The target is a regulatory ArsR family protein from a Rhizobium species.

Target sequence: MTEDEAKRSADALSLIANPIRLLMIKALAGEELSVGKLADMLGLSPSAASQYLKRLRTSGLLVERRDAQFRYYAVKPAVAEVVLRLVSLAEEHEFHPQGQQWRSNRRPIKRRPKR

Starting binder sequence: MSEKEKKFLELIEEYTLAADLMVASMIVFNSEKLKKKFKSLAEELKKEVEEVKKELEGIKDSEIKKALKAFEKAYEAVKSQ

The predicted pose of the binder on its target:
Amino acid sequence: MTEDEAKRSADALSLIANPIRLLMIKALAGEELSVGKLADMLGLSPSAASQYLKRLRTSGLLVERRDAQFRYYAVKPAVAEVVLRLVSLAEEHEFHPQGQQWRSNRRPIKRRPKR
Amino acid sequence: MSEKEKKFLELIEEYTLAADLMVASMIVFNSEKLKKKFKSLAEELKKEVEEVKKELEGIKDSEIKKALKAFEKAYEAVKSQ
């Protein structure tokens, strides 16, 4: 592994190494969502949800679809596949050894990705 | 750049990001189950890139060539884990 490869991998991992970002990516990997719906699901203000989405969109994780004045987001399919498998592994192994279990309200819908 | 070339570039960038996440995940979790799954997924991604590459009848755009090179390096990094 080159230093450049290690840097790219670390940068990619840092996108998911935050609880809010991980939950947001997981929700968007399962279905296409608007900013408002995502804010409601995650208990965020609309402005906070919008800022997280902006950061994720600029990192290349998301696809965007516009419908009049509304915008809908989803995680790109190949990225979704990786994140969902990683979350599944973490849940199986309980990677929170400090007596705290991180849990996600995951709904597996990988078999019906939107095009 | 043509519309086909733009879509190809977007696909390559998506697949490279996915591969970078795979490598990082395999290093952090060091799970044989995860390694097997991600090596198989990387093969699928590479096959799709090769199919689209054939459809473009010779790629002259320097940005696409750079992106392909980056993807191939990321793919090899997955395979070497």

All structures and all changes in binding described here are computed predictions; none has been measured.

The first variant, built on the starting design, combines leucine 17 to valine with phenylalanine 38 to isoleucine. Leu17, on the binder's first helix, rests against Leu61 and Val79 of the target; Phe38, on the second helix, lies against the target's Val82 and Arg85. Set against the starting design, the pair is predicted to underperform it by a wide margin. The model finds no placement it trusts, so there are no new contacts to read. Both substitutions trim hydrophobic side chains, which may cost buried surface, but the two effects cannot be separated.

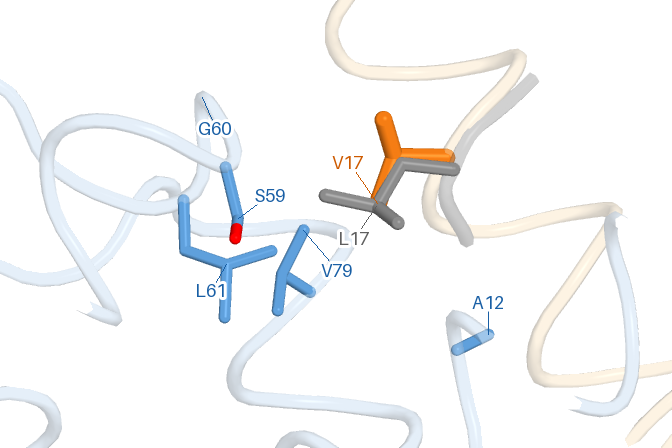
Leucine 17 to valine, with the old side chain in gray, the new one in orange and target residues including Leu61 and Val79 in blue. Here and below, any dashes link polar atoms that lie close in one sampled model; the text follows the consensus of the predictions, so the two can differ.

The next variant carries phenylalanine 29 to leucine alone. Phe29, near the end of the binder's first helix, lies against Leu86, Leu89 and Phe95 of the target. Relative to the best design so far, still the starting one, the substitution is likely neutral for binding. Leu29 keeps only light contact with Leu86 and Leu89 and no longer reaches Phe95. One hydrophobic side chain replaces another, which may be why little change is predicted. The starting design is kept.

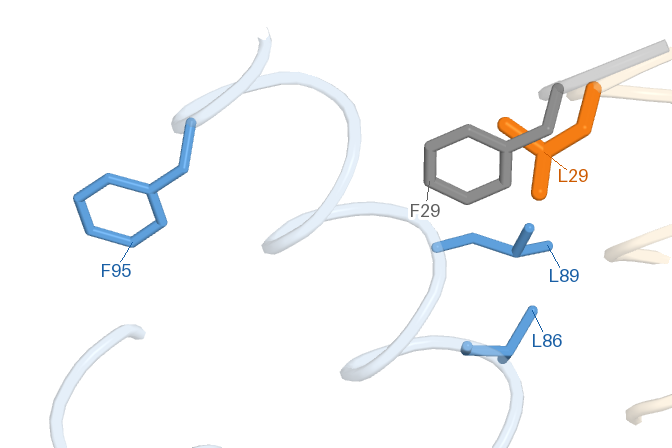
Phenylalanine 29 to leucine, beside target residues Leu86, Leu89 and Phe95.

Alanine 18 to tryptophan and alanine 70 to valine come together next. Ala18, on the first helix, sits against the target's Ala78 and Val79, while Ala70, on the third helix, lightly touches Arg8. The predicted outcome is a strongly destabilized complex, and the starting design stands. No reliable pose emerges. Tryptophan is far larger than alanine and may not fit against Ala78 and Val79, though the valine cannot be excluded as a contributor.

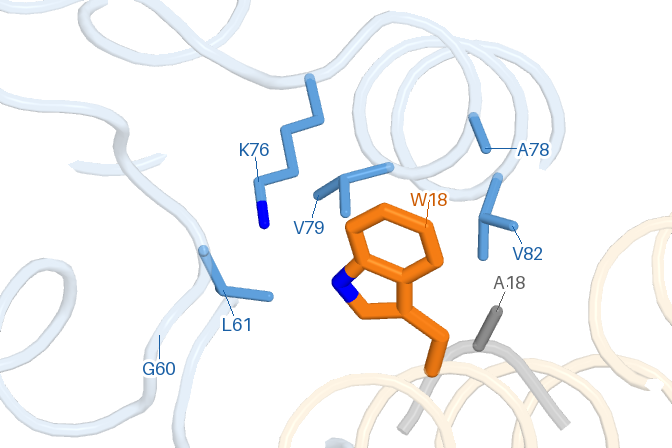
Alanine 18 to tryptophan, near target residues Ala78, Val79 and Val82.

Another variant pairs aspartate 20 to tyrosine with phenylalanine 29 to leucine. Asp20, on the first helix, forms a salt bridge with the target's Arg8, and its backbone hydrogen-bonds to Ser9; Phe29 makes the contacts already described. The pair is predicted to leave the binder's hold on the target much looser than in the best design so far, which does not change. The model offers no dependable pose. Tyrosine removes the negative charge facing Arg8, a plausible cost. Leucine 29 alone looks neutral, but the pair may behave differently from its parts.

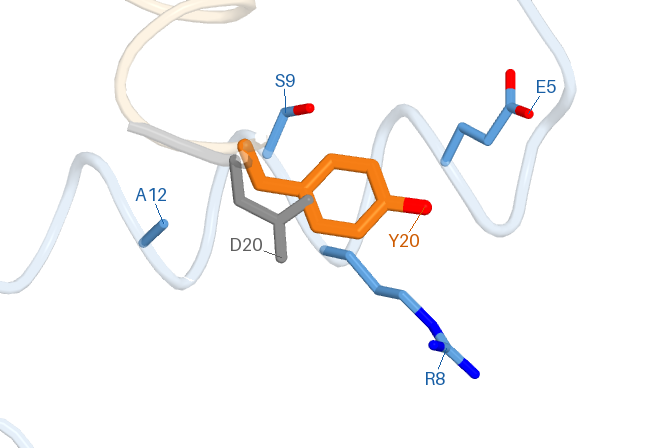
Aspartate 20 to tyrosine, near target residues Glu5, Arg8, Ser9 and Ala12.

Glutamate 14 to histidine is a single substitution early in the first helix. The Glu14 side chain lies against the target's Lys76 and Ala78 and hydrogen-bonds to the backbone of Ala78. Put simply, this variant is predicted to bind the target much worse, and it is not carried forward. Its interface cannot be placed with confidence. Histidine lacks glutamate's full negative charge, which probably suits the neighborhood of Lys76.

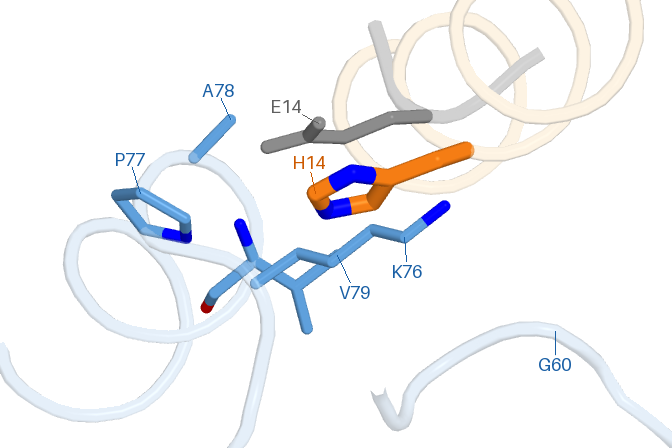
Glutamate 14 to histidine, beside target residues Lys76, Pro77 and Ala78.

The same position then receives asparagine, again on the starting design, so the residue replaced is the same Glu14 with the same contacts to Lys76 and Ala78. Of the two, the better predicted binder is the best design so far, by a large margin. Here too the pose is unresolved. Asparagine is polar but uncharged and shorter than glutamate, so it may serve Lys76 less well.

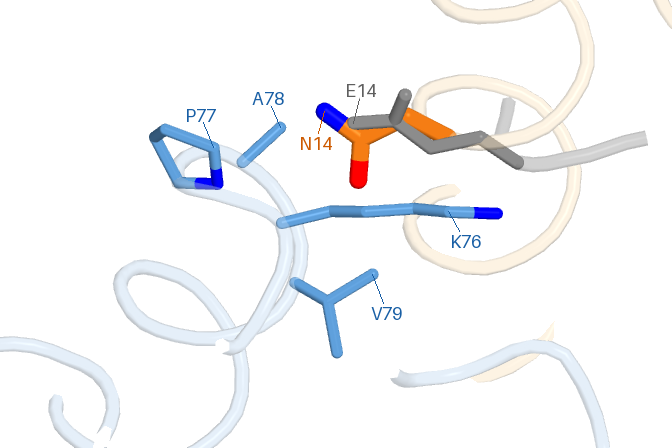
Glutamate 14 to asparagine, beside target residues Lys76, Pro77 and Ala78.

Glutamate 14 to isoleucine places a hydrophobic side chain there, once more replacing the contacts with Lys76 and the backbone of Ala78. Against the best design so far, the variant is predicted to fall far short, and the starting design remains in place. No trustworthy contacts are available. Isoleucine has neither a charge for Lys76 nor a side-chain group able to hydrogen-bond to the Ala78 backbone, a likely reason for the loss.

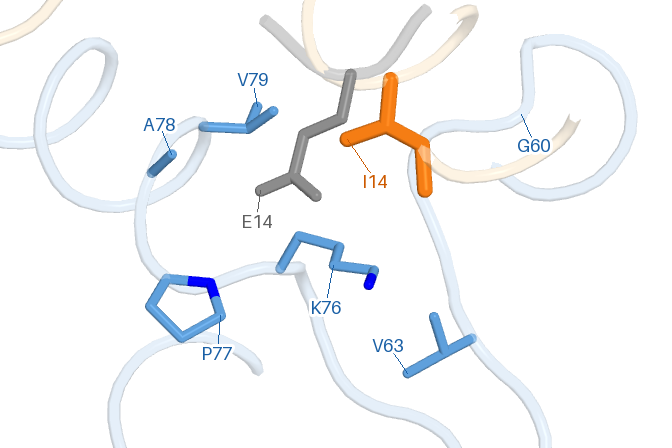
Glutamate 14 to isoleucine, near target residues Lys76, Ala78 and Val79.

Next, alanine 18 to tyrosine is combined with phenylalanine 29 to tryptophan. Ala18 contacts the target's Ala78 and Val79; Phe29 contacts Leu86, Leu89 and Phe95. Relative to the best design so far, the combination is likely strongly detrimental to binding, and neither substitution is kept. The predicted pose is too uncertain to interpret. Both new side chains are larger than the old, so crowding is possible at either site, and the pair does not show which matters.

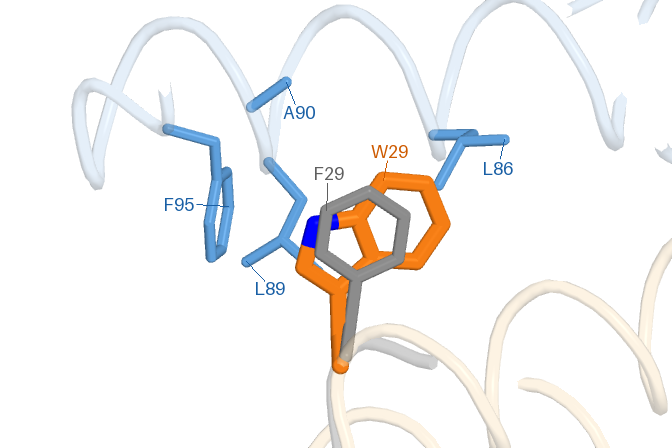
Phenylalanine 29 to tryptophan, with the variant laid onto the earlier design's pose, near target residues Leu86, Leu89 and Phe95.

Alanine 24 to glycine removes a single methyl group from the first helix, where Ala24 lies against the target's Ser9 and Leu13. The substitution is predicted to stabilize the complex by a large margin, and Gly24 enters the best design so far. Gly24 itself touches Ser9 and Leu13 only lightly, while the binder's Leu34 gains contact with Leu86. The smaller residue may let the helix sit more comfortably here, but these contacts do not fully explain so large a change.

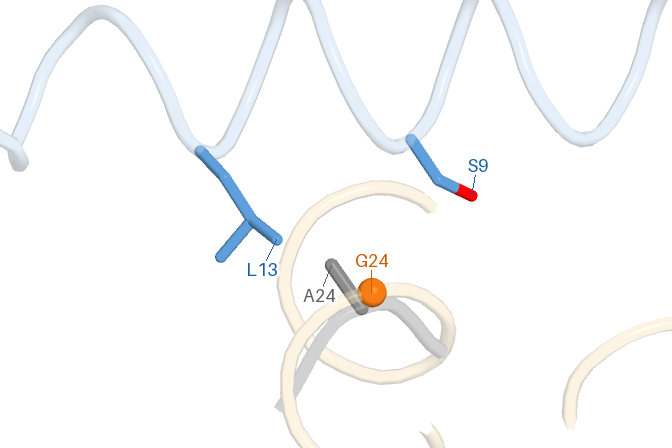
Alanine 24 to glycine, beside target residues Ser9 and Leu13.

With Gly24 in place, the next variant joins leucine 21 to tyrosine with leucine 45 to isoleucine. Leu21, on the first helix, lies among Ala12, Leu13 and Ile16 of the target; Leu45, on the second helix, rests on Ala78. The pair is predicted to leave the binder's hold much looser, so both leucines stay. Tyr21 keeps Ala12 and Ile16, loses Leu13 and reaches Leu61 and Val79, while Ile45 has no steady contact with the target. Tyrosine brings a polar hydroxyl into a largely hydrophobic patch, a possible cost, but the contribution of each substitution is unknown.

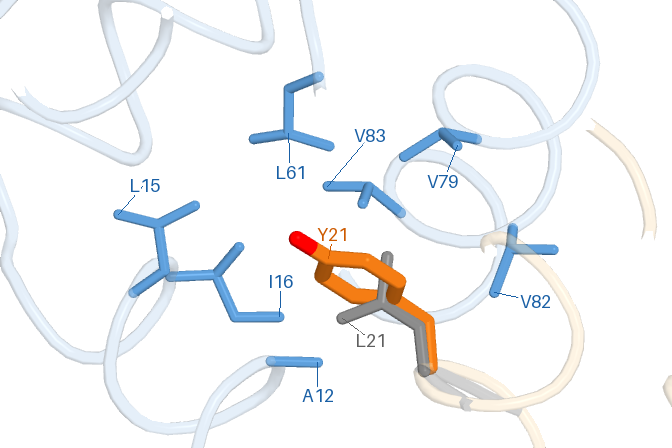
Leucine 21 to tyrosine, among target residues Ala12, Ile16, Leu61 and Val79.

Glycine 24 to asparagine and serine 25 to valine follow as a pair. Gly24 lightly touches the target's Ser9 and Leu13, and its neighbor Ser25 lies against Leu86. This variant is predicted to bind much worse than the best design so far, which is retained. Asn24 gains a hydrogen bond to Ser9 and contact with Ala12, and Val25 touches Leu13 and Leu86. Yet the whole pose shifts, and the binder's Asp20 loses its salt bridge with Arg8. The added bulk may push the helix out of place, outweighing the local gains.

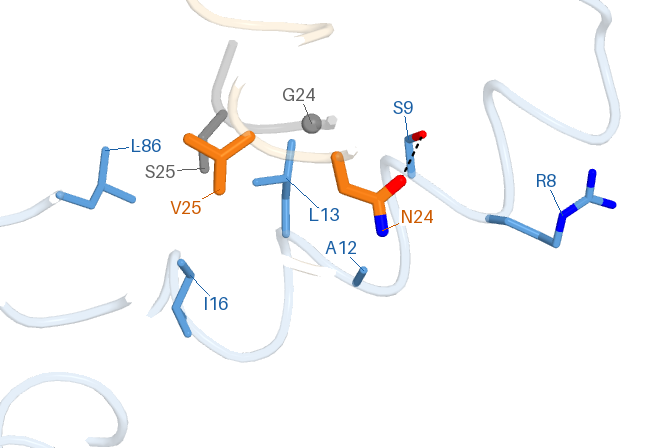
Glycine 24 to asparagine and serine 25 to valine, near target residues Ser9, Ala12, Leu13 and Leu86.

Alanine 18 to glutamate is then paired with lysine 33 to aspartate. Ala18 sits against the target's Ala78 and Val79, and Lys33, on the second helix, forms a salt bridge with Glu92. Of the two designs, the best so far is predicted to be much the better binder, and it carries on unchanged. In a shifted pose, Glu18 takes over the hydrogen bond to the Ala78 backbone that Glu14 had made, while Glu14 forms a salt bridge with Lys76. Asp33 now pairs with Arg85. New charge pairs thus appear alongside a worse prediction, perhaps because a charged residue at 18 displaces the original packing.

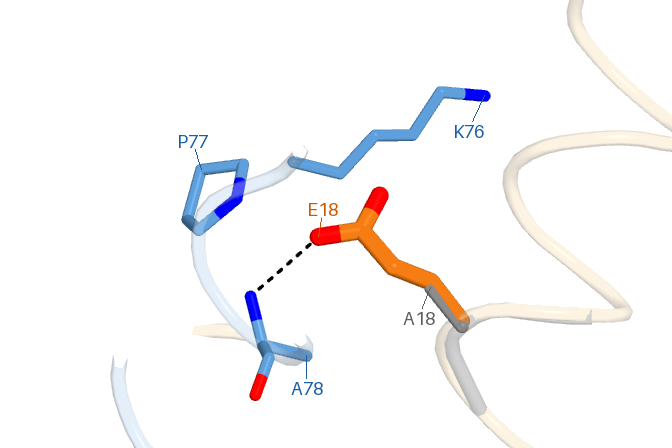
Alanine 18 to glutamate, with the old binder laid onto the new pose, beside target residues Lys76, Pro77 and Ala78.

Glutamate 14 to histidine returns, this time with Gly24 present. As before, Glu14 contacts the target's Lys76 and Ala78 and hydrogen-bonds to the latter's backbone. Measured against the best design so far, the variant is predicted to underperform it, though less severely than in the starting background. The pose is now readable: His14 keeps the hydrogen bond to the Ala78 backbone and adds contact with Pro77. Since those contacts survive, the loss of negative charge beside Lys76 is a reasonable suspect. Glu14 is kept.

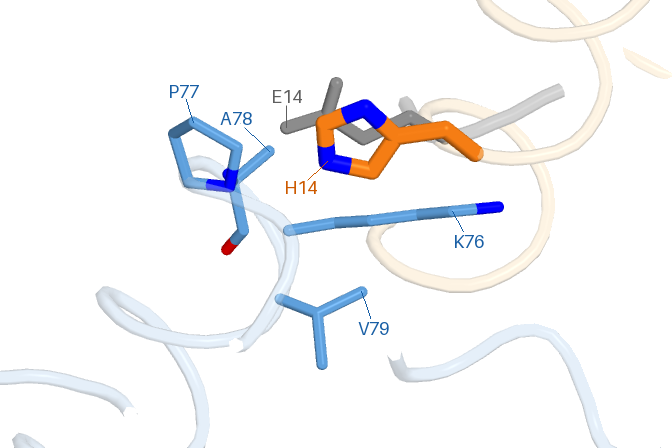
Glutamate 14 to histidine in the Gly24 background, beside target residues Lys76, Pro77 and Ala78.

Another substitution at this position, glutamate 14 to proline, comes with alanine 77 to valine. Glu14 has the same contacts as before, and Ala77, on the third helix, lightly touches the target's Glu5. Relative to the best design so far, the pair is likely strongly detrimental to binding, and it is dropped. No pose can be relied on. Proline tends to disrupt helices and brings no charge for Lys76, but valine 77 may also play a part.

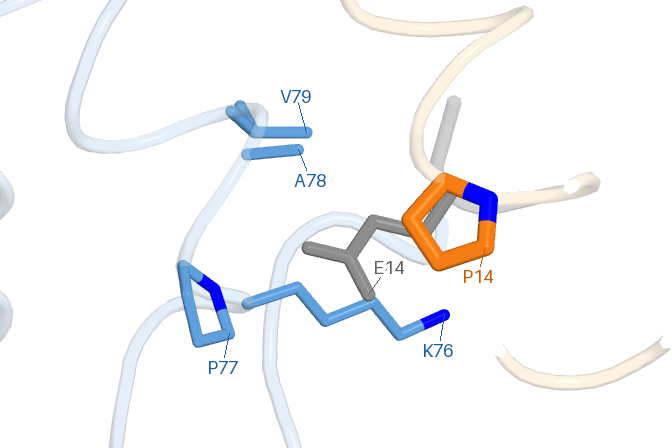
Glutamate 14 to proline, beside target residues Lys76, Pro77 and Ala78.

Valine 23 to alanine and serine 31 to asparagine are introduced together. Val23, on the first helix, grazes the target's Met1 and Ser9; Ser31, in the loop between the first two helices, grazes Leu89. The pair is predicted to stabilize the complex, and both substitutions join Gly24 in the best design so far. Ala23 still makes only slight contact with Met1 and Ser9, whereas Asn31 now lies against Leu89. Elsewhere, Leu17 gains Ala12 and the Asp20 backbone hydrogen-bonds to Ser9. Asparagine's greater size may help it reach Leu89, but the improvement belongs to the pair.

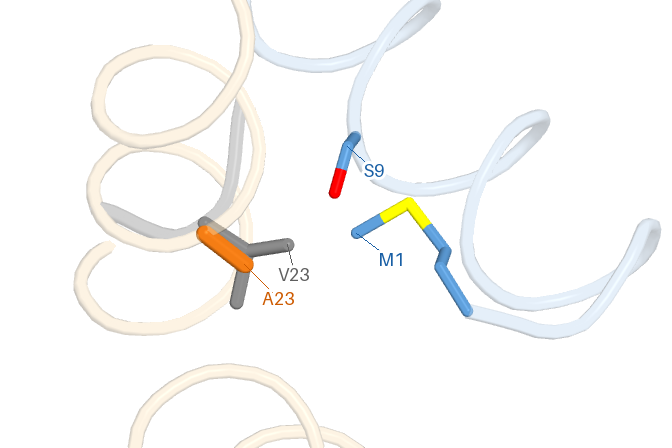
Valine 23 to alanine, beside target residues Met1 and Ser9.

Leucine 17 to phenylalanine follows on this design. Leu17 lies against the target's Ala12, Leu61 and Val79. The substitution is predicted to leave the binder's hold about as it was, and leucine is retained. Phe17 keeps all three contacts and adds Leu15; Leu21 also gains Ile16, while Ala18 loses Val79. Both residues are hydrophobic, which fits the similar prediction.

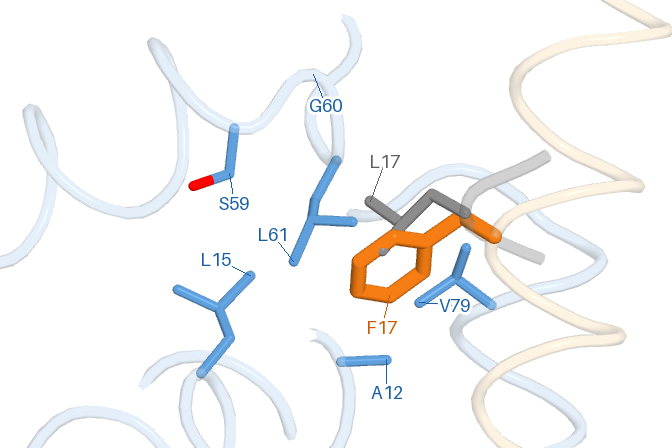
Leucine 17 to phenylalanine, among target residues Ala12, Leu15, Leu61 and Val79.

Alanine 23 to leucine enlarges a side chain that only skims the target's Met1 and Ser9. This variant is predicted to bind about the same as the best design so far, and Ala23 stays. Leu23 makes fuller contact with Glu5 and Ser9, but the hydrogen bond from the Asp20 backbone to Ser9 disappears. The gain and loss may roughly offset each other.

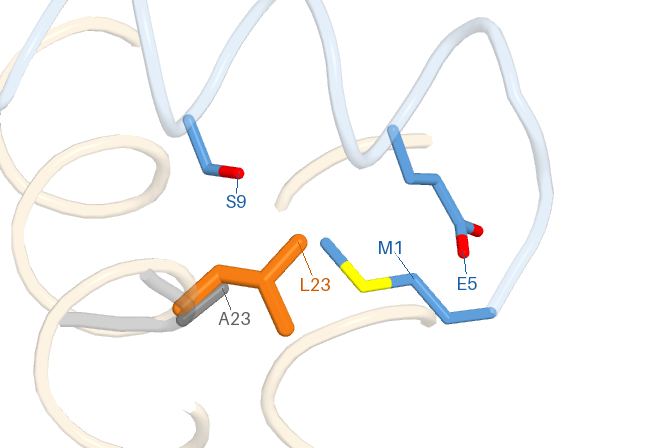
Alanine 23 to leucine, beside target residues Met1, Glu5 and Ser9.

Aspartate 20 to tyrosine reappears, now with lysine 37 to glutamate. Asp20 has its salt bridge with the target's Arg8 and its backbone hydrogen bond to Ser9. Lys37, on the second helix, pairs with Glu81 but also lies close to Arg85, a like charge. Of the two, the variant is the better predicted binder, and both substitutions are carried forward. Tyr20 lies against Glu5, Arg8 and Ser9, and Glu37 forms a salt bridge with Arg85. Replacing repulsion with attraction at Arg85 is a likely help, though tyrosine's share remains unresolved.

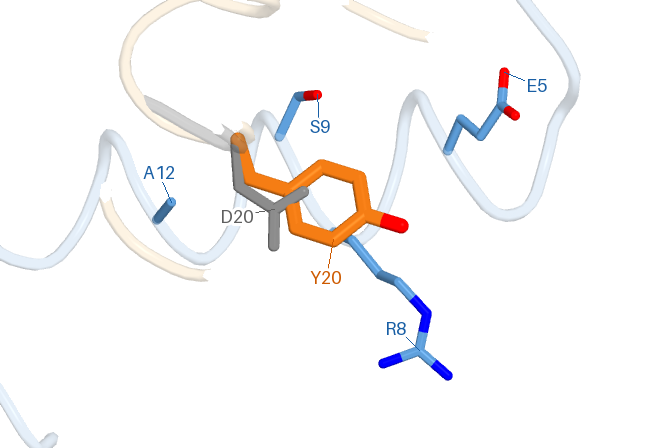
Aspartate 20 to tyrosine, among target residues Glu5, Arg8, Ser9 and Ala12.

A further variant combines tyrosine 20 to aspartate with alanine 77 to lysine. Tyr20 contacts the target's Glu5, Arg8 and Ser9, and Ala77, on the third helix, rests against Glu5. Compared with the best design so far, the pair is predicted to underperform it. Asp20 regains its backbone hydrogen bond to Ser9 and still lies against Arg8, but without a salt bridge. Lys77 hydrogen-bonds to Ser9 and the Glu5 backbone, yet its positive charge sits close to Arg8, a plausible source of repulsion. Neither substitution is kept.

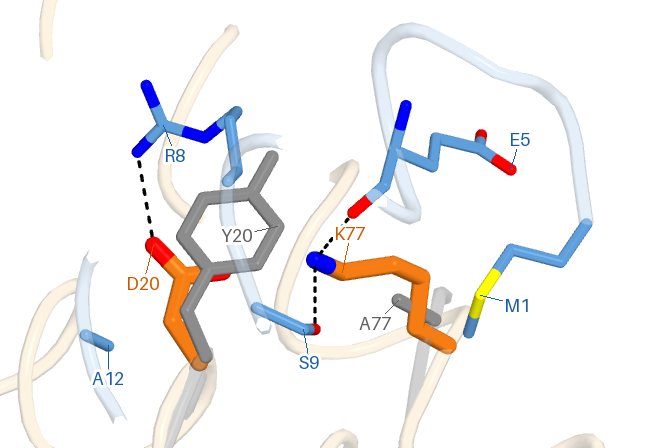
Tyrosine 20 to aspartate and alanine 77 to lysine, near target residues Glu5, Arg8 and Ser9.

The overall best is therefore the design with Tyr20, Ala23, Gly24, Asn31 and Glu37, predicted to bind far better than the starting design.

Final binder sequence: MSEKEKKFLELIEEYTLAAYLMAGSMIVFNNEKLKKEFKSLAEELKKEVEEVKKELEGIKDSEIKKALKAFEKAYEAVKSQ

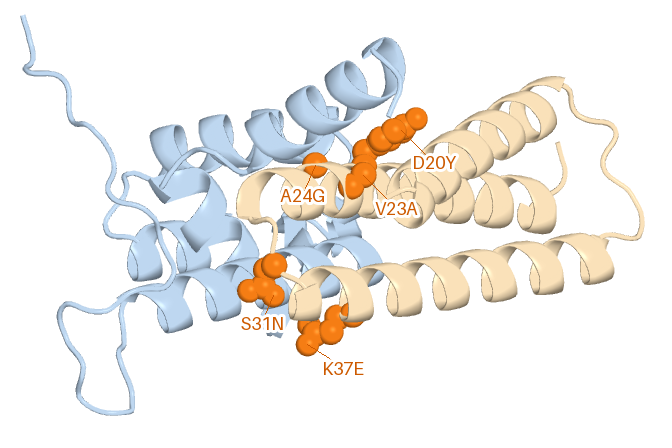
The whole final complex, with the target in pale blue, the binder in pale orange and the side chains that differ from the start as orange spheres.

Taken together, the predictions favor a binder whose first helix carries most of the interface and whose second helix supports it. Position 14 wants glutamate, beside the target's Lys76 and the Ala78 backbone: histidine, asparagine and isoleucine are all predicted to weaken binding, as is proline in a pair. Position 17 wants a sizeable hydrophobic side chain against Leu61 and Val79; leucine and phenylalanine look equivalent, while valine appears only in a losing pair. Leu21 suits the hydrophobic surface of Ala12, Leu13 and Ile16, with tyrosine there doubtful.

Small residues appear to matter at two points on the first helix. Glycine at 24 has the clearest support, and alanine at 18 is the cautious choice, since tryptophan, tyrosine and glutamate there all appear in losing combinations. Position 23 tolerates either alanine or leucine. At position 29, near Leu86 and Leu89, phenylalanine and leucine look interchangeable by themselves.

Charge deserves equal care. Near Arg85, a negative side chain at 37 is favored over a positive one, though that evidence comes from a pair. Tyrosine at 20 appears in the favored final background, but also in the losing pair with leucine 29, so its value may depend on its surroundings. What to avoid is loss of glutamate at 14 and, more tentatively, added bulk at 24 and a positive charge at 77 close to Arg8.